The starting design was a nanobody directed at a TfoX N-terminal domain-containing protein from the Bacteroidota/Chlorobiota group. Every structure and outcome here came from computer modelling of the interface, and none was measured.

Target sequence: MNALNKYNEAGESIEGAVSSNFFGKPCFKYNGKAFLSFFQEQMVFKLTNPEIHKEAMSLTGTKLFDPSGKNRPMKQWVQIPSEYSEKLIYFAEKAKEL

Starting nanobody: QVQLQESGGGLVQAGGSLRLSCAASGRTDSIKAMGWFRQAPGKEREFVAAIYWILGTTYDADSVKGRFAISRDNAKNTVYLQMNSLKPEDTAVYYCAASVSARGPWDIERYDYWGQGTQVTVSS

Predicted complex (target, then binder):
Amino acid sequence: MNALNKYNEAGESIEGAVSSNFFGKPCFKYNGKAFLSFFQEQMVFKLTNPEIHKEAMSLTGTKLFDPSGKNRPMKQWVQIPSEYSEKLIYFAEKAKEL
Amino acid sequence: QVQLQESGGGLVQAGGSLRLSCAASGRTDSIKAMGWFRQAPGKEREFVAAIYWILGTTYDADSVKGRFAISRDNAKNTVYLQMNSLKPEDTAVYYCAASVSARGPWDIERYDYWGQGTQVTVSS
């Protein structure tokens, strides 16, 4: 399983992105703002553009990021299954833009 | 220390197909992207196609989009360029390249290792 490697490659591909940590969790930041993170073997993208958010949510298995697990999701953060390998850079670029 | 060896070039009639291969050897664990570039007589070396090693995401130059397809075989440390519907304008030396950076795989300046090139000649 290469989910962490997929995360690293996607984040590293984004010009200007910097690897960082928030509360012991890995993230990538652009201009000091986190846009990509990694949780439970899946990538989590901050998607503030409603059209991109809808596009991501249309992928089977994608869900809003709910780190507590108690149905309190972070509405701008979308958790996308790592199996969508060829789409991960696209969403990372879109997350970085906002 | 990465070595790249291209193969599969040759002479082909317009409308025909060729498949180029590029085998990587040496310290291949550092490779983040591989690509194909080409140089026609009297022209600068130009981007053709690239692929991210882990994610498999591909990029194609507009001039070859829909006709060429890059792919990879991670187990063999090899990338391929399937070239279909070849035109005389595709005549060039094709170079395989490998980058240790995941950024800008269309950018010739980001590539650290290069093959010696293989000639593709497309006759009318």

With residues numbered sequentially along each chain, the nanobody sat across two helical stretches of the target, N5 to S13 and S85 to I89. In its CDR2, Y52 and L55 touched both stretches, while I54 lay along the first. Its A102 and R103, in CDR3, rested near target E12 and S13. Binder K32, in CDR1, formed a salt bridge with target E12, and binder R110 formed another with target E15. This design was the first baseline, the best so far, against which mutations were compared.

## Trial 1

A102T/R110S ranked worse. Binder A102 had packed against target E12 and S13, and R110 had paired with E15. The variant could not be placed reliably, so its contacts were unknown. Serine gave up the positive charge, a plausible cost, although the bulkier threonine may also have mattered.

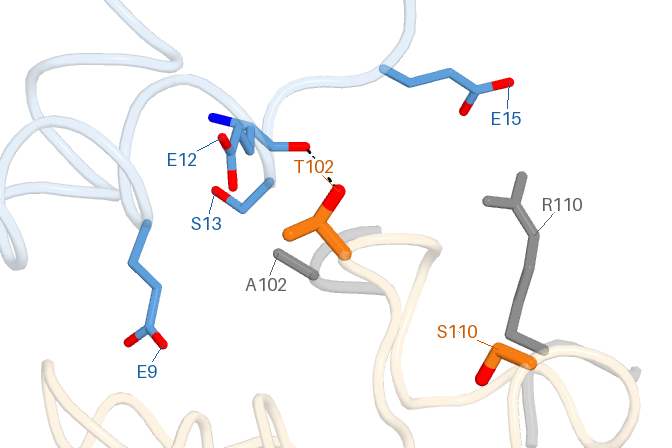
A102T/R110S near target E9, E12, S13 and E15, with old side chains gray, new ones orange and target residues blue. Dashes in these pictures mark polar contacts in a single prediction; the text follows the consensus of the predictions, so the two can differ.

## Trial 2

W53Y/G56A, both in CDR2, was predicted to be harmful. The original residues only grazed target E9 and E86, respectively, and the variant's position was uncertain. Such light contacts explained little, though glycine permits backbone angles that this loop may have needed.

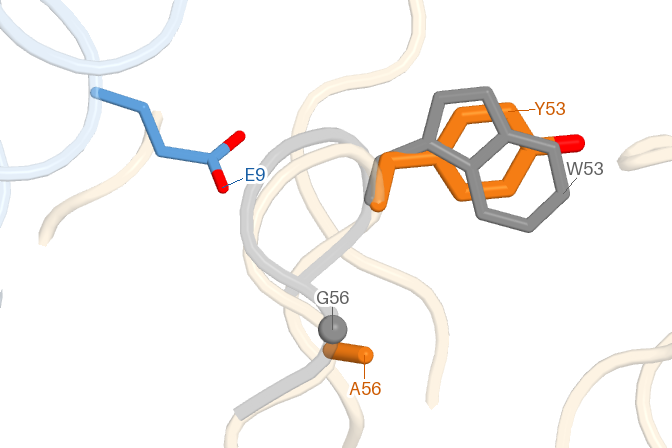
W53Y/G56A beside target E9.

## Trial 3

I54R/L55S/R110K ranked far worse, with no dependable binding geometry. Binder I54 had covered target N5, K6 and E9, while L55 had nestled among K6, E9, A10, S85, L88 and I89. Making both polar probably undermined that packing, even though lysine kept the charge at binder position 110.

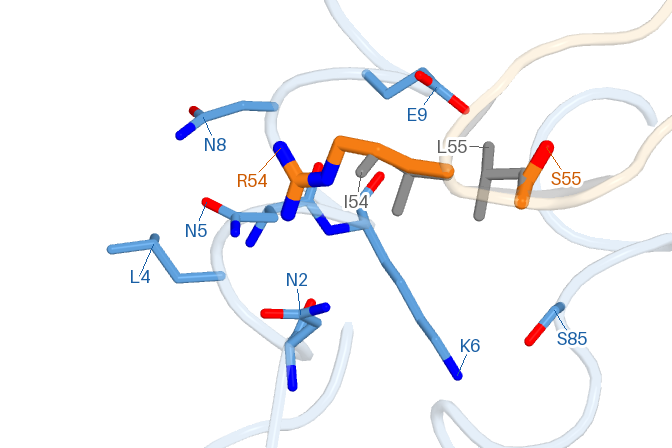
L55S and I54R laid onto the earlier design's pose, near target N5, K6, E9 and S85.

## Trial 4

On its own, T57Y was predicted to be very harmful. Binder T57 had brushed target S85, E86 and I89, and the tyrosine variant found no convincing placement. There may have been too little room for a ring beside this helix.

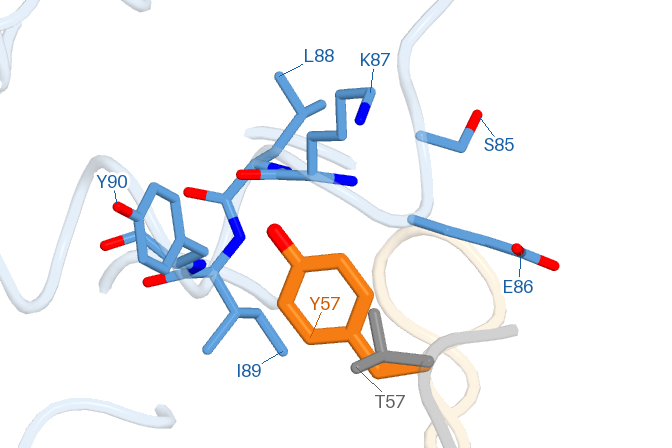
T57Y overlaid on the earlier design's pose, beside target S85, E86 and I89.

## Trial 5

The pair I54L/G56Q ranked worse and left the pose uncertain. Leucine preserved the hydrophobic character facing target N5, K6 and E9 but moved the side chain's branch point, while glutamine replaced the flexible glycine near target E86. Either could have unsettled CDR2.

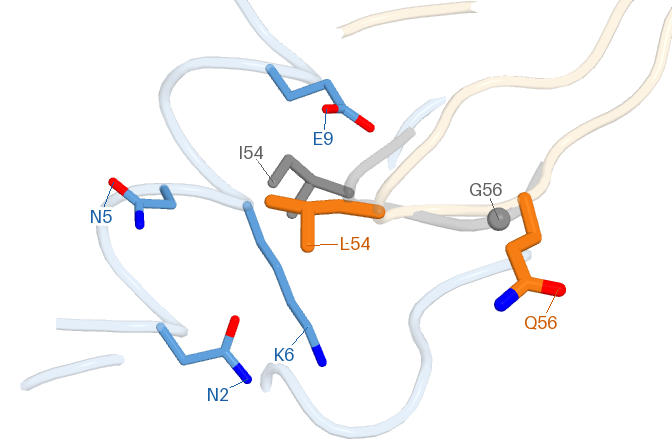
I54L/G56Q with target N2, N5, K6 and E9.

## Trial 6

W53M/A102P/G104R ranked better and became the baseline. Binder position 104 had lacked a steady contact, but as arginine it formed a salt bridge with target E15. P102 kept alanine's packing on target E12 and S13, and M53 lightly touched M1 and E9.

Meanwhile, binder K32 lost its bridge to target E12, and binder R103 lost a hydrogen bond to the target's A17 backbone. The new charge pair and a loop stiffened by proline may have compensated, but no mutation could be credited alone.

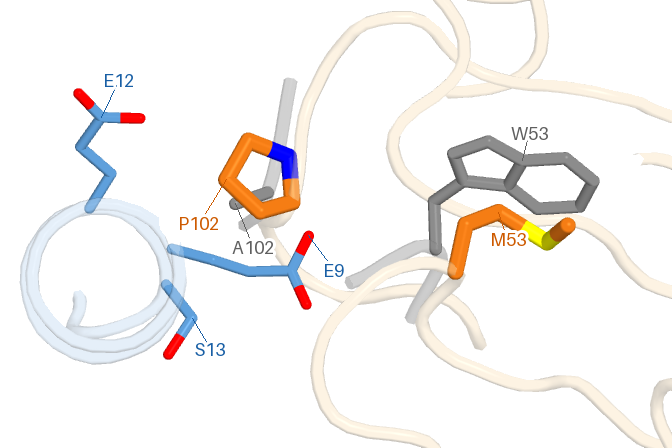
A102P and W53M near target E9, E12 and S13.

## Trial 7

K32N/P102N ranked far below the baseline. Binder N32 skimmed target E9 just as lysine had. Binder N102 gained a hydrogen bond to target E12 but stopped packing on S13. Losing proline's fit, or a positive charge near this acidic helix, may have outweighed the new bond.

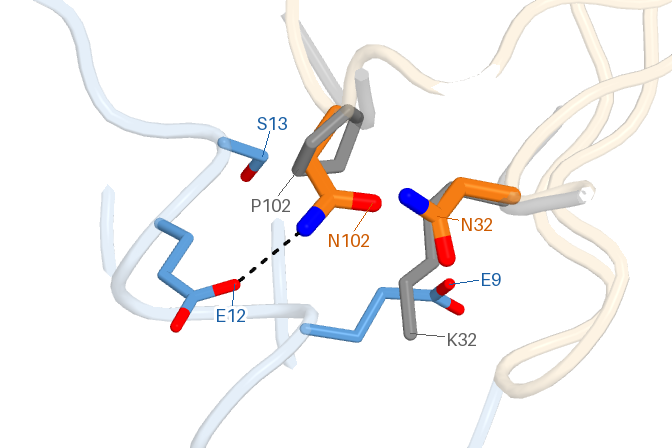
P102N and K32N facing target E9, E12 and S13.

## Trial 8

The prediction for K32Y/I54R was strongly harmful. Binder Y32 packed on target E9, and R54 formed a salt bridge with it. However, position 54 lost its packing on target N5 and K6, both it and binder L55 lost their backbone hydrogen bonds to E9, and binder P102 left target S13. The bridge appeared to be a poor exchange for a closely seated CDR2.

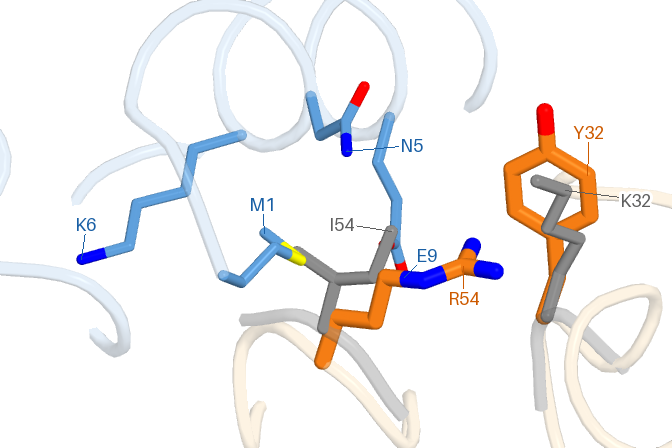
I54R and K32Y with target M1, N5, K6 and E9.

## Trial 9

R103W was predicted to be helpful and was carried forward. Like arginine, the binder's tryptophan hydrogen-bonded to the backbone of target E12 and packed on S13, but it also lay against E15. A broad ring probably covered this helix end better, and the positive charge proved dispensable here, even among glutamates.

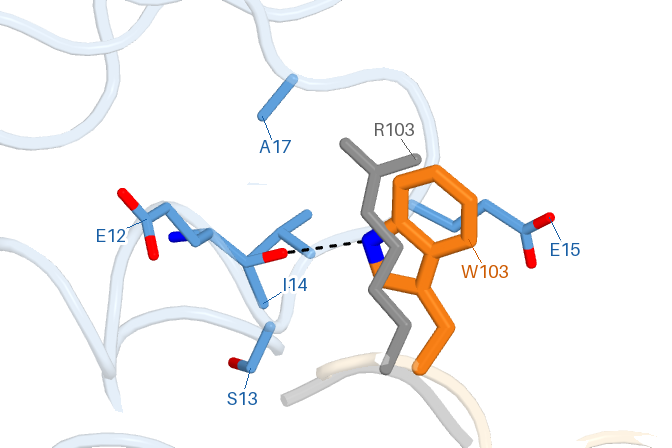
R103W beside target E12, S13 and E15.

## Trial 10

P102K ranked far worse. The binder's lysine still packed on target E12, as proline had, and even added a salt bridge to it. The contacts therefore did not explain the drop. A long, flexible side chain may have suited this spot less than a compact one.

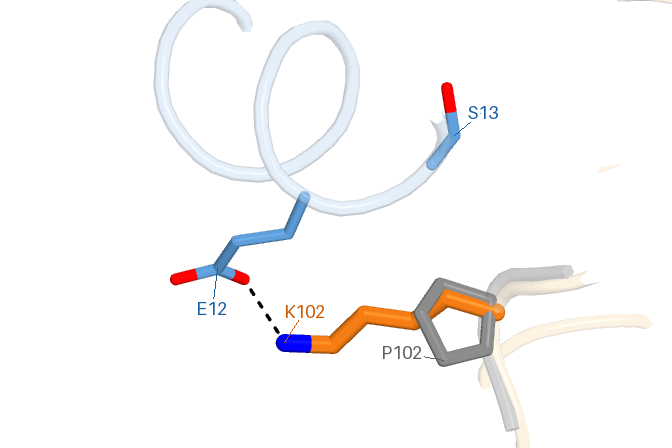
P102K next to target E12 and S13.

## Trial 11

L55Q was predicted to do great harm. Leucine had reached target A10, L88 and I89 between the helices, whereas the glutamine variant had no trustworthy pose. This single mutation suggested that the hydrophobic pocket was a poor home for a polar amide.

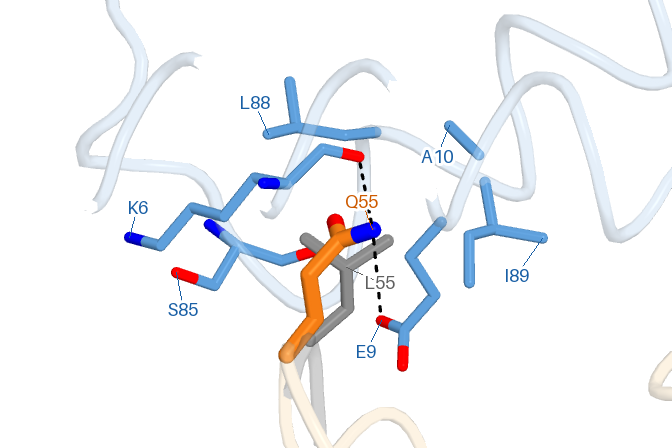
L55Q among target K6, E9, A10, S85, L88 and I89.

## Trial 12

With Y52E/G56L/T57I, the design ranked far worse and could not be positioned with confidence. Binder Y52 had packed on target E9, S13 and I89, so glutamate both removed a ring and risked repelling E9. The two larger residues near target E86 may have added strain.

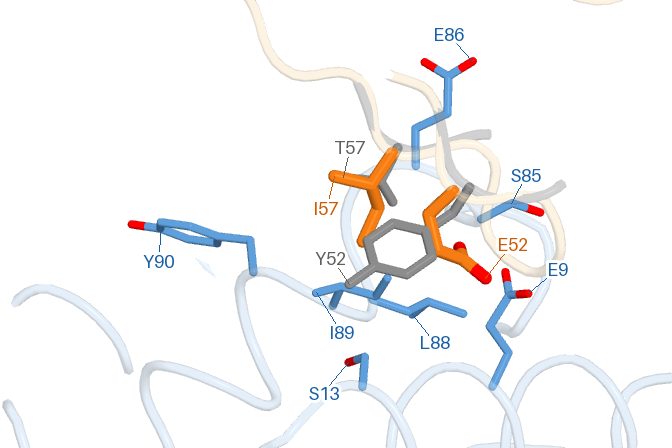
Y52E and T57I laid onto the earlier design's pose, near target E9, S13, E86 and I89.

## Trial 13

G56V/P102F also ranked far worse, without a reliable pose. Both mutations added bulk, one beside target E86 and the other against E12. Crowding or distorted loops were possible causes.

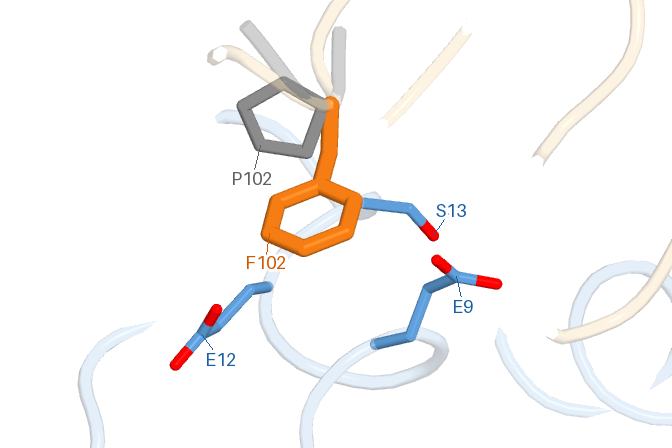
P102F near target E9, E12 and S13.

## Trial 14

T57N was predicted to be very harmful. Where threonine had made only light contact, asparagine hydrogen-bonded to the backbone of target E86, but binder L55 lost its packing on target L88. The new bond may have come at the price of shifting that leucine in its pocket.

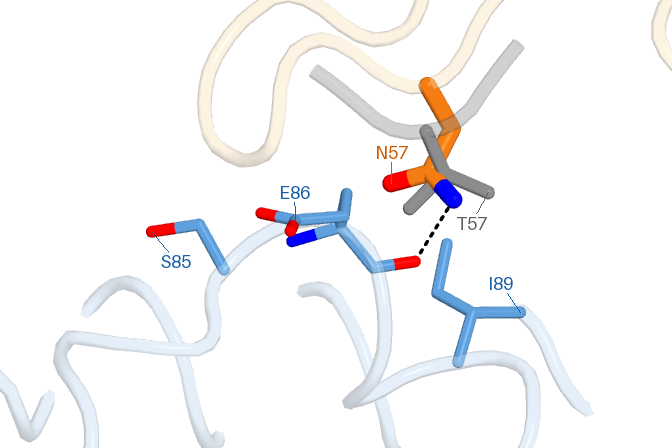
T57N beside target S85, E86 and I89.

## Trial 15

I54H ranked far worse, and its placement was unresolved. Isoleucine had packed along target N5, K6 and E9 while its backbone bonded to E9. A flat, polar ring presumably could not reproduce that fit.

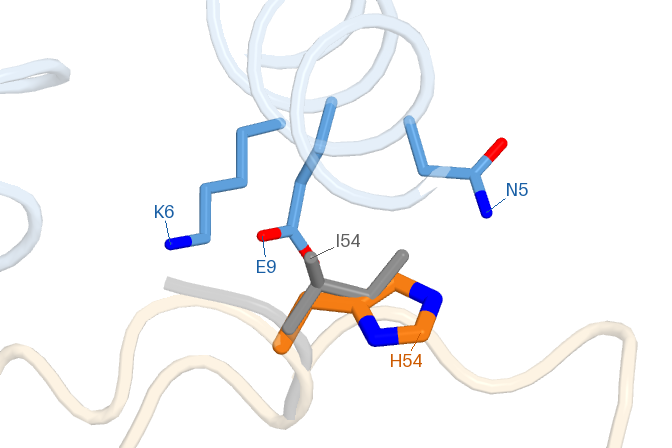
I54H facing target N5, K6 and E9.

## Trial 16

Y52W/L55M/G56N ranked worse. Binder W52 and M55 kept their predecessors' contacts, while N56 lost the faint touch on target E86. Over in CDR3, P102 stopped packing on target E12, and W103 lost its hydrogen bond to that residue's backbone. Changes in one loop seemed to have disturbed the seating of another.

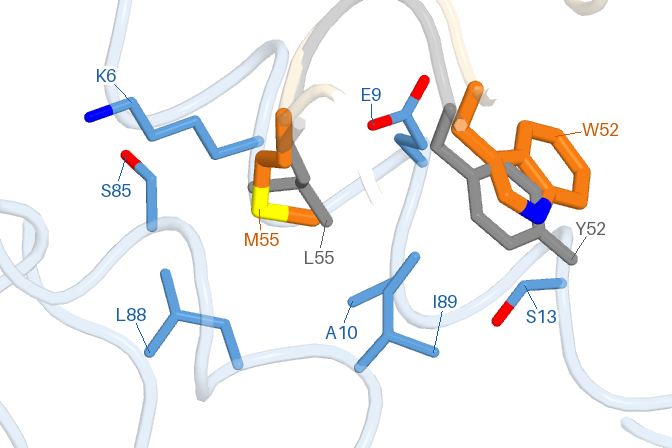
L55M and Y52W with target E9, A10, S13, L88 and I89.

## Trial 17

L55I/G56P was predicted to be severely harmful, yielding no credible pose. Isoleucine kept the hydrophobicity of the residue facing target A10, L88 and I89 but altered its shape. Proline constrained the backbone next door, and the two effects could not be separated.

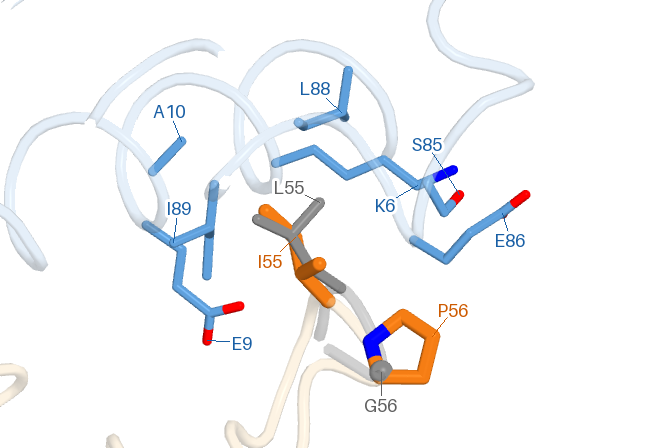
L55I/G56P near target A10, E86, L88 and I89.

## Trial 18

S30I/A33I, in CDR1, ranked better and was kept. Neither position made steady contact with the target before or after, so direct contacts did not account for the gain. The isoleucines may have supported the binding loops from within the nanobody.

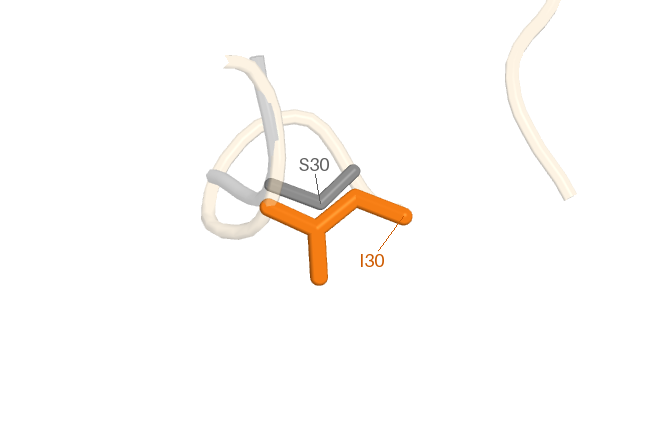
S30I, with no target residue close enough to be drawn.

## The best design and what the target favored

The best design carried S30I/A33I/W53M/A102P/R103W/G104R and ranked far better than the start, with a moderately confident predicted interface. Its K32 again bridged to target E12, and its T57 hydrogen-bonded to the backbone of target E86.

Final nanobody: QVQLQESGGGLVQAGGSLRLSCAASGRTDIIKIMGWFRQAPGKEREFVAAIYMILGTTYDADSVKGRFAISRDNAKNTVYLQMNSLKPEDTAVYYCAASVSPWRPWDIERYDYWGQGTQVTVSS

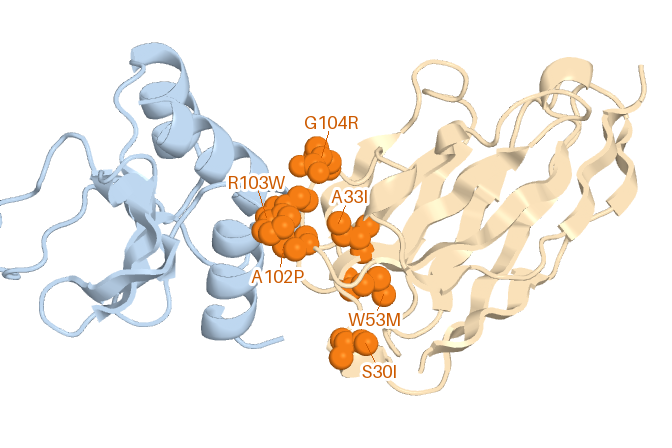
The final complex, with the target pale blue, the binder pale orange and side chains that differ from the start as orange spheres.

The predictions favored a closely fitted, hydrophobic CDR2: Y52 against target E9, S13 and I89, I54 along the first helix, and L55 between the helices, with the backbones of the last two bonded to target E9. They favored small T57 and probably G56, although that glycine was never changed alone.

In CDR3, they favored a compact residue at 102 against target E12 and S13, and tryptophan at 103. The best design met target E12 and E15 with positive charges from K32 and R104. The changes to avoid were polar side chains at binder positions 54 and 55, extra bulk at 57 or 102, and new salt bridges or hydrogen bonds gained at the expense of existing packing.